Changing a minibinder against a Vibrionaceae tyrosine recombinase domain

An arginine on a loop of the target formed salt bridges with two aspartates of the starting binder at once. The target was a Tyr recombinase domain-containing protein from Vibrionaceae, and the binder had 67 residues, forming two helices joined by a loop. All structures and outcomes here were computed, and none was measured.

Target sequence: MLSNQRLSSRKSLYLITSRTGVFTFRWNLRVNGKHHQPTLSLKTRDYLQAVKLASEIAIRIQQITLPTLEDIKSIYSDFKGSQSKKALLLQSIDISNHLTDLSIKSQTEYRNCWNSFVSALSVSTTLDSVRQSHIEQWKKTQTCSLTTMKKKLRLLSSCFGRVGHKVEQDWFKIAVEKTPVRPKRAITKQELEKLLKATQCYKKSKDEWKYYLPRIAALTGCRLNEIAQLRVCDVHLGNEPTLNINDDHDDKKLKNSSSKRVLPVTAPLLNLLSELIAGRGKNEHLFYLPYSKQNGYAGKPSKYFSELLKSLDIKGVSFHSLRHYVVTELFNAGVKEELIGSLMGHSVGKLTTGKIYLSGFSYSNKNNALNILGVGFF

Starting binder sequence: SVKRKRKFLENLFEDFVDDFQEYLDSLKAAGGPPDPDENEELAQYLAQLDEYIKQFAEIKKEEEALQ

Structure prediction before any mutation:
């Protein structure tokens, strides 16, 4: 079980907590200029369970185009509890009793579709036990065109509605292609080497962000937008050079308050940053990238690096995987988790005193840790 | 140690949760409903969440064995 104290200050995945540590899902909705924040208690203090439930609720809300407050409240009601229907066997349901308003031709089509579905399942299957797996089992028994299969799915969905059983509408869609889905992972050293080599040619070009962004990320573990939004004034050269990760301008975004941090600049990072700031005024950006309210400065780079990694046949990896790589390298080198957290802007790295820039670890300690990175590359 | 492993996993999971929320927010701004069966990126986030849940369960078993 994760610590509730560490998690109670987080505003991730639409979650808030009560004083007792119980998680609540909160959605933001604007209707006719009025802001609503409908909430649902998840009735758990287990953060992993709360994240699971919150993701399910958020996905379901996002499946509705322009959801209303009533739509959200309906989704919340469904999650609060299910009304268990009587354990009616599917084979005992006479679907014809639910089709009387239709033409005889339509009744025949609906009945044939329903009967084929029931026949594909165990005789012990009850109405309230029907899941997506039962729909998929039935699909496998059907030898028909895609167009006919789409029609059968529409008919079957309607049959469930007519018998008064609520089912998820996405159960009745045809999947485009079912390939094994693998979780994302850290980039390997060999893959990082390929990425750096592939971007070498951009060093003195109008697209120099293609060269510098992955190199700075590999030396710092910073998030893509944290790097992309930097200004010259965030870089402080001198005896103990630093890089300031902050939100001191309206166009800067940070995930949370723990993301604010001051990083030492190691020798290879100094070389990169010195090249970028040369000849620029203090308020200029390090990179000239398009801005959007949703993505900050990260939108164009994120798309580019996703496509580049695919073209290099590096699967299961994104630009974020560079940050995962840095955390892993520091961990494997024996760096204390609190120091890793301080460098990465994790909540565990924060001082109780509120010093954000160097959270209880010396410049030397942070610099020694970051010097683990980039060995053999830079 | 098991304690180091938990803290390491907690650090990675914190980043994942923040990234997952940012992804979900991007769908809202795009104004279209997601189709999980046709959206490889959404499916990858869900697979990653399930993997973290499994890893935390494994760590919990290791912690219980040391008590």

Each round was compared with the working design, the best sequence up to that point.

Round 1 tried F13L in the binder's first helix, and predicted affinity stayed about level. The phenylalanine had rested against target Y47, L48 and V51. Leucine kept the first two and exchanged V51 for target L7, suggesting that this hydrophobic patch accepted either side chain. The working design kept F13.

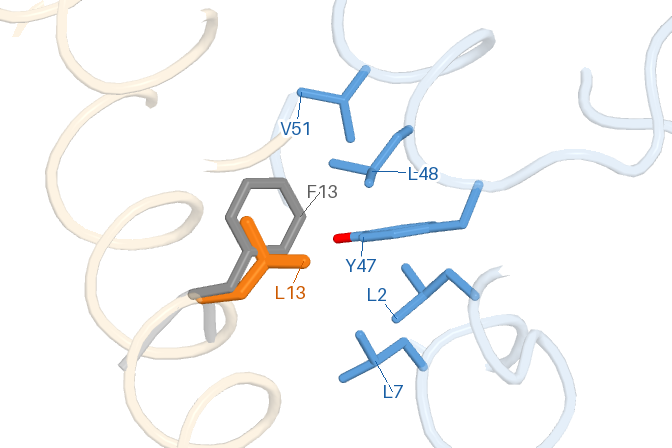
F13L, with the old side chain in gray, the new one in orange, and target L2, L7, Y47, L48 and V51 in blue. Here and below, any dashes link polar atoms that lie close in one sampled model; the description keeps to bonds found in a majority of the models.

In round 2, D18S+P33V was predicted to impair binding and was dropped. D18, in the binder's first helix, had formed salt bridges with target R10 and R223 and hydrogen bonds with S12 and N256, whereas the short serine only grazed the surface. In the binder's loop, valine lost most of the proline's contact with target Q63. Either loss could have been responsible.

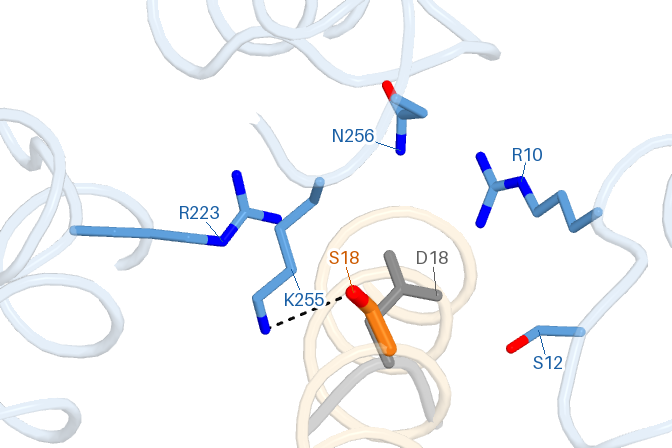
D18S beside target R10, S12, R223, K255 and N256.

Round 3 introduced D15W, and computed binding went down sharply. Binder D15, in the first helix, had paired with target R223 and R323 and hydrogen-bonded to H346. The discarded variant could not be placed reliably, but a bulky, neutral ring was probably a poor substitute for a carboxylate between two arginines.

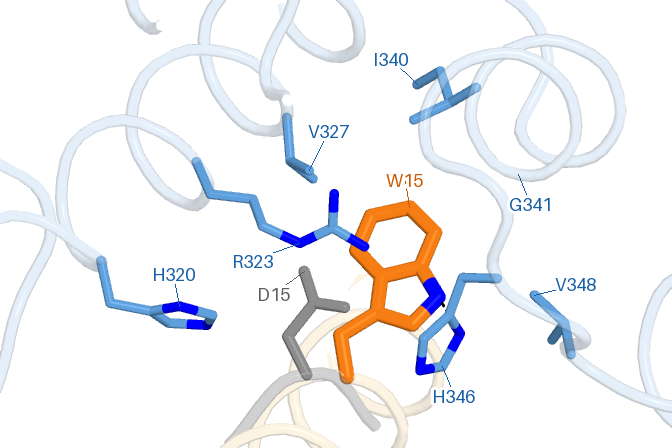
D15W among target H320, R323, V327, I340 and H346.

R4Y+D18M, in round 4, gave lower predicted affinity and was set aside. Early in the first helix, binder R4 had formed a salt bridge with target E337 and hydrogen bonds to the backbone of F331 and V335. Both changes removed charges that had partners on the target, but the variant's placement was too uncertain to show what replaced those contacts.

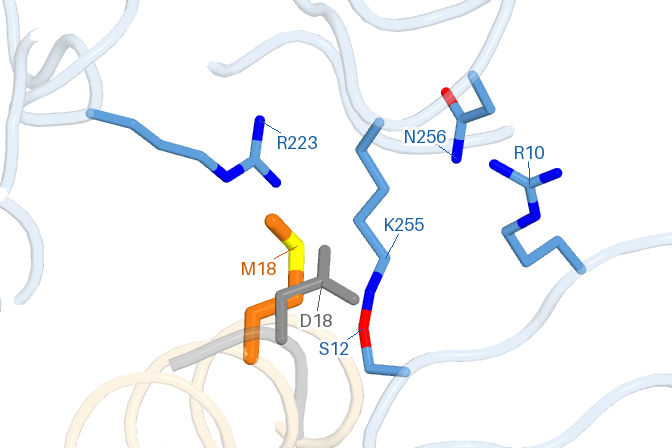
D18M with target R10, S12, R223, K255 and N256.

Round 5 combined D18Y+L46Q, and predicted affinity was higher. The tyrosine gave up the aspartate's salt bridges and hydrogen bonds and lay against target R223 and K255, as aromatic rings often do with long cationic side chains. In the second helix, glutamine touched target I59 just as leucine had. Elsewhere, binder E14 exchanged a salt bridge to target R6 for one to K255. Neither change could be credited alone, and both entered the working design.

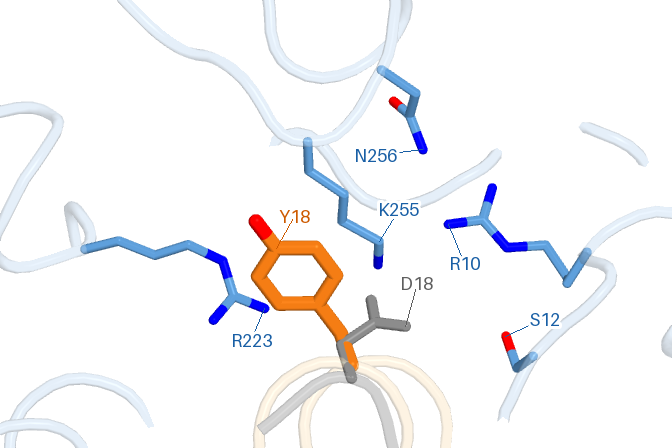
D18Y near target R10, S12, R223, K255 and N256.

With F8Y+Q21E in round 6, computed binding went down. Both positions lay in the binder's first helix. The tyrosine preserved packing against target V327, T328 and F331 and added a hydrogen bond to T328. The glutamate bonded to the backbone of target S12 as well as L13. These added contacts did not explain the decline, and the pair was left behind.

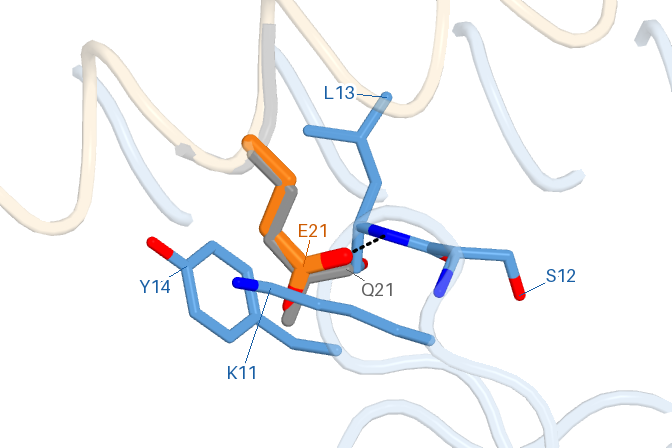
Q21E alongside target K11, S12, L13 and Y14.

Round 7, E10R+Y18F, was computed to be strongly unfavorable and was not kept. Binder E10, in the first helix, had paired with target R6, while arginine found no stable partner. Phenylalanine still lay against target R223 and K255. The charge reversal near a basic residue was a plausible cause, though the missing tyrosine hydroxyl may also have mattered.

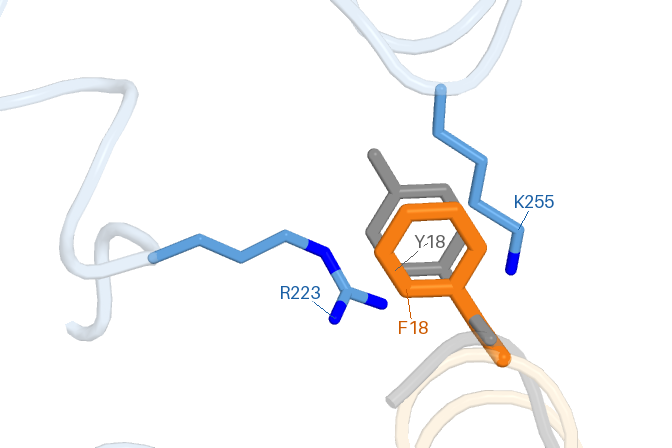
Y18F next to target R223 and K255.

In round 8, A57E was predicted to improve binding greatly. The alanine, in the second helix, had made no lasting contact with the target. Glutamate reached target S122 and S124 and hydrogen-bonded to both, while binder D50 gained a salt bridge to target R131. A carboxylate is a good acceptor for serine hydroxyls, and it probably gave this helix an extra anchor. A57E joined the working design.

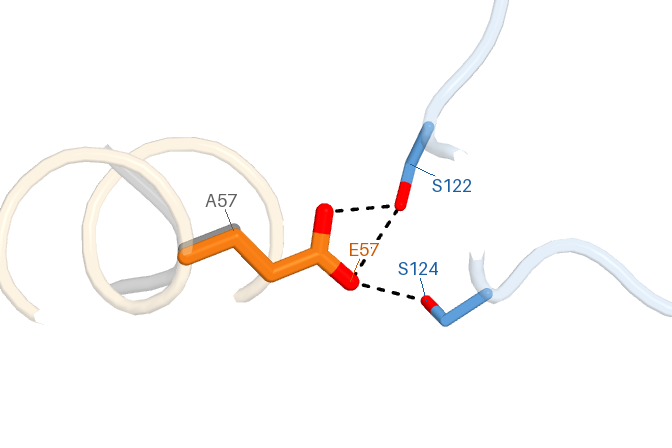
A57E with target S122 and S124.

Round 9 tested D15M, which lowered predicted affinity. Methionine settled against target R323, H324, V327 and H346, but the aspartate's salt bridges and hydrogen bond were gone. Together with the tryptophan result, this suggested that nonpolar bulk could not replace the charge, and D15 stayed.

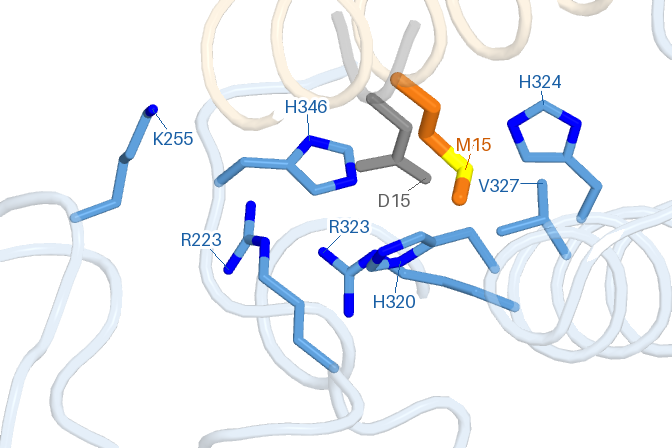
D15M amid target R223, H320, R323, H324, V327 and H346.

For Y18Q+F20N, in round 10, computed binding fell steeply. Binder Y18 had contacted target K11, R223 and K255, and nearby binder F20 had covered target L13, S55 and I59. Replacing both rings with smaller amides probably cost packing, although no trustworthy placement was available to confirm it. Both rings were retained.

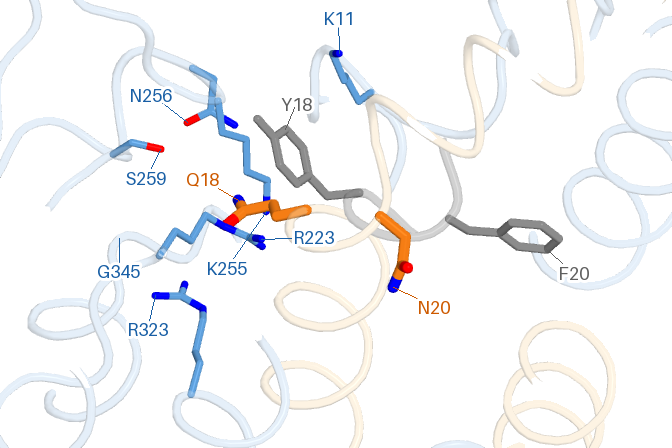
Y18Q+F20N laid onto the earlier design's pose, with target K11, R223, K255, N256 and R323.

Round 11 placed G31N in the binder's loop, and the change was computed to be unfavorable. Glycine had only brushed target T65 and L66, and asparagine held no steady contact, so the interface offered little explanation. The loop may have needed the backbone freedom of glycine, which was kept.

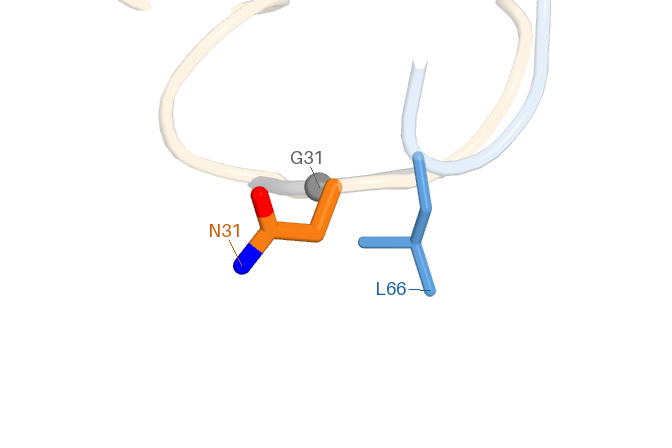
G31N near target L66.

Round 12 paired N11F+Q21E, and predicted affinity was much lower. Binder N11, in the first helix, had touched only target H346, whereas phenylalanine also reached V327, I340, G341 and M344. The glutamate gained salt bridges to target R10 and K255 but lost the glutamine's hydrogen bonds to the backbone of target S12, L13 and Y14. Both pairs containing Q21E were thus rejected despite new contacts, though its own share was never isolated.

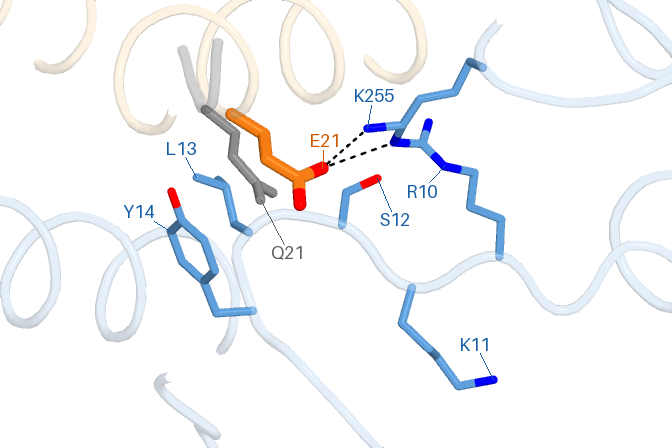
Q21E with target R10, K11, S12, L13, Y14 and K255.

E57K, in round 13, was predicted to impair binding severely. Lysine lost the hydrogen bonds to target S122 and S124, and the bridge from binder D50 to target R131 disappeared too. Since neither alanine nor lysine engaged the serines, the site appeared to prefer a hydrogen-bond acceptor. E57 remained.

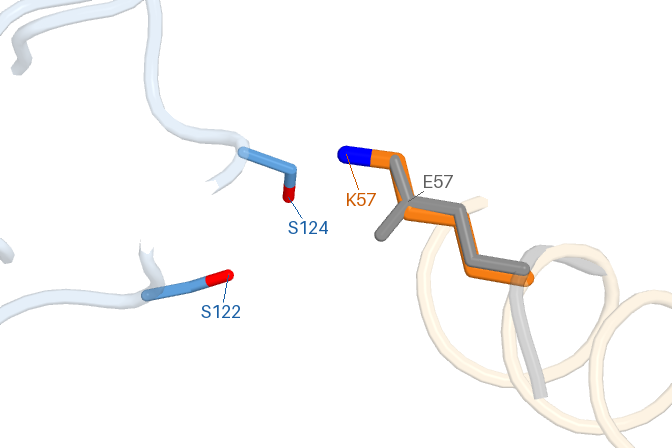
E57K beside target S122 and S124.

Round 14 made E14K+P34G, and computed binding went far down. Binder E14 had paired with target K255 and hydrogen-bonded to S347, whereas lysine lost those bonds and brought a positive charge close to target R10. In the loop, glycine gave up the proline's contact with target Q63. Repulsion and a looser loop could both have contributed, and neither change was adopted.

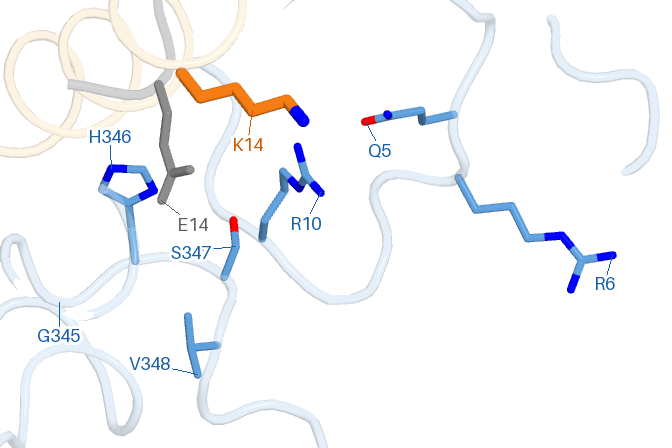
E14K among target R6, R10, H346 and S347.

In round 15, F20W gave far lower predicted affinity and was discarded. Tryptophan touched the same target residues as phenylalanine: L13, S55 and I59. Other contacts came and went, with binder Y18 losing target K11 and binder Q21 losing its bond to the backbone of target Y14. The larger ring may have shifted the helix, but the contacts did not account for so large a drop.

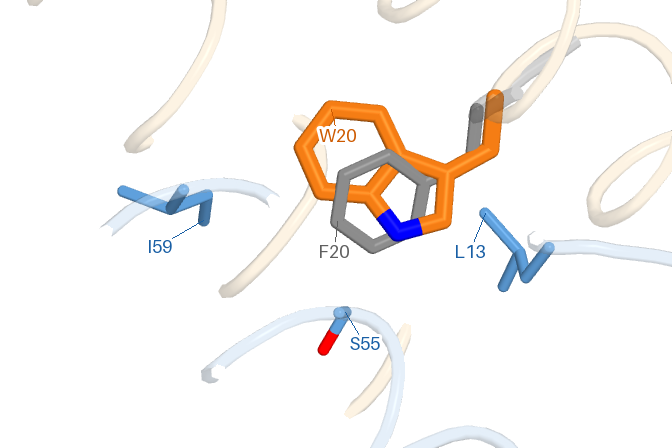
F20W against target L13, S55 and I59.

The best design overall came from round 8 and carried D18Y+L46Q+A57E. Its predicted affinity was much higher than that of the start, and its interface was modelled with confidence.

Final binder sequence: SVKRKRKFLENLFEDFVYDFQEYLDSLKAAGGPPDPDENEELAQYQAQLDEYIKQFEEIKKEEEALQ

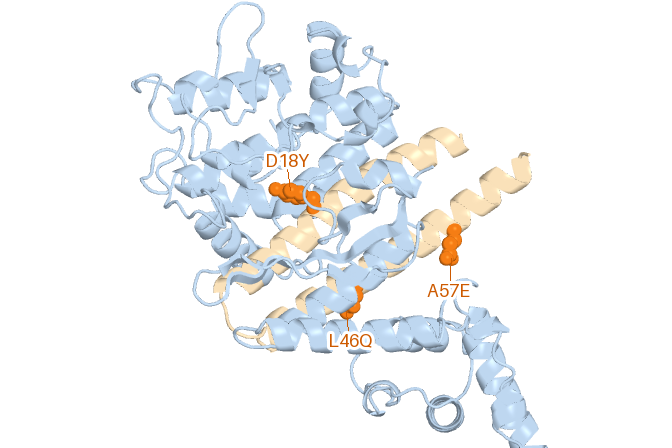
The final complex, with the target in pale blue, the binder in pale orange, and the side chains changed by D18Y+L46Q+A57E as orange spheres.

The predictions favored a binder with well-placed acidic side chains. The clearest cases were aspartate at 15, between target R223 and R323, and glutamate at 57, reaching target S122 and S124. They also favored phenylalanine over tryptophan at binder position 20 and glycine over asparagine at 31, while 13 accepted phenylalanine or leucine. Paired changes gave less direct support for binder R4, F8, E10, N11, E14, Q21 and the loop prolines, and for Y18 together with Q46. The changes to avoid were turning the binder's interface acids into bases, replacing D15 with a hydrophobic residue, and enlarging the ring at 20. Extra contacts alone were no guarantee of higher predicted affinity.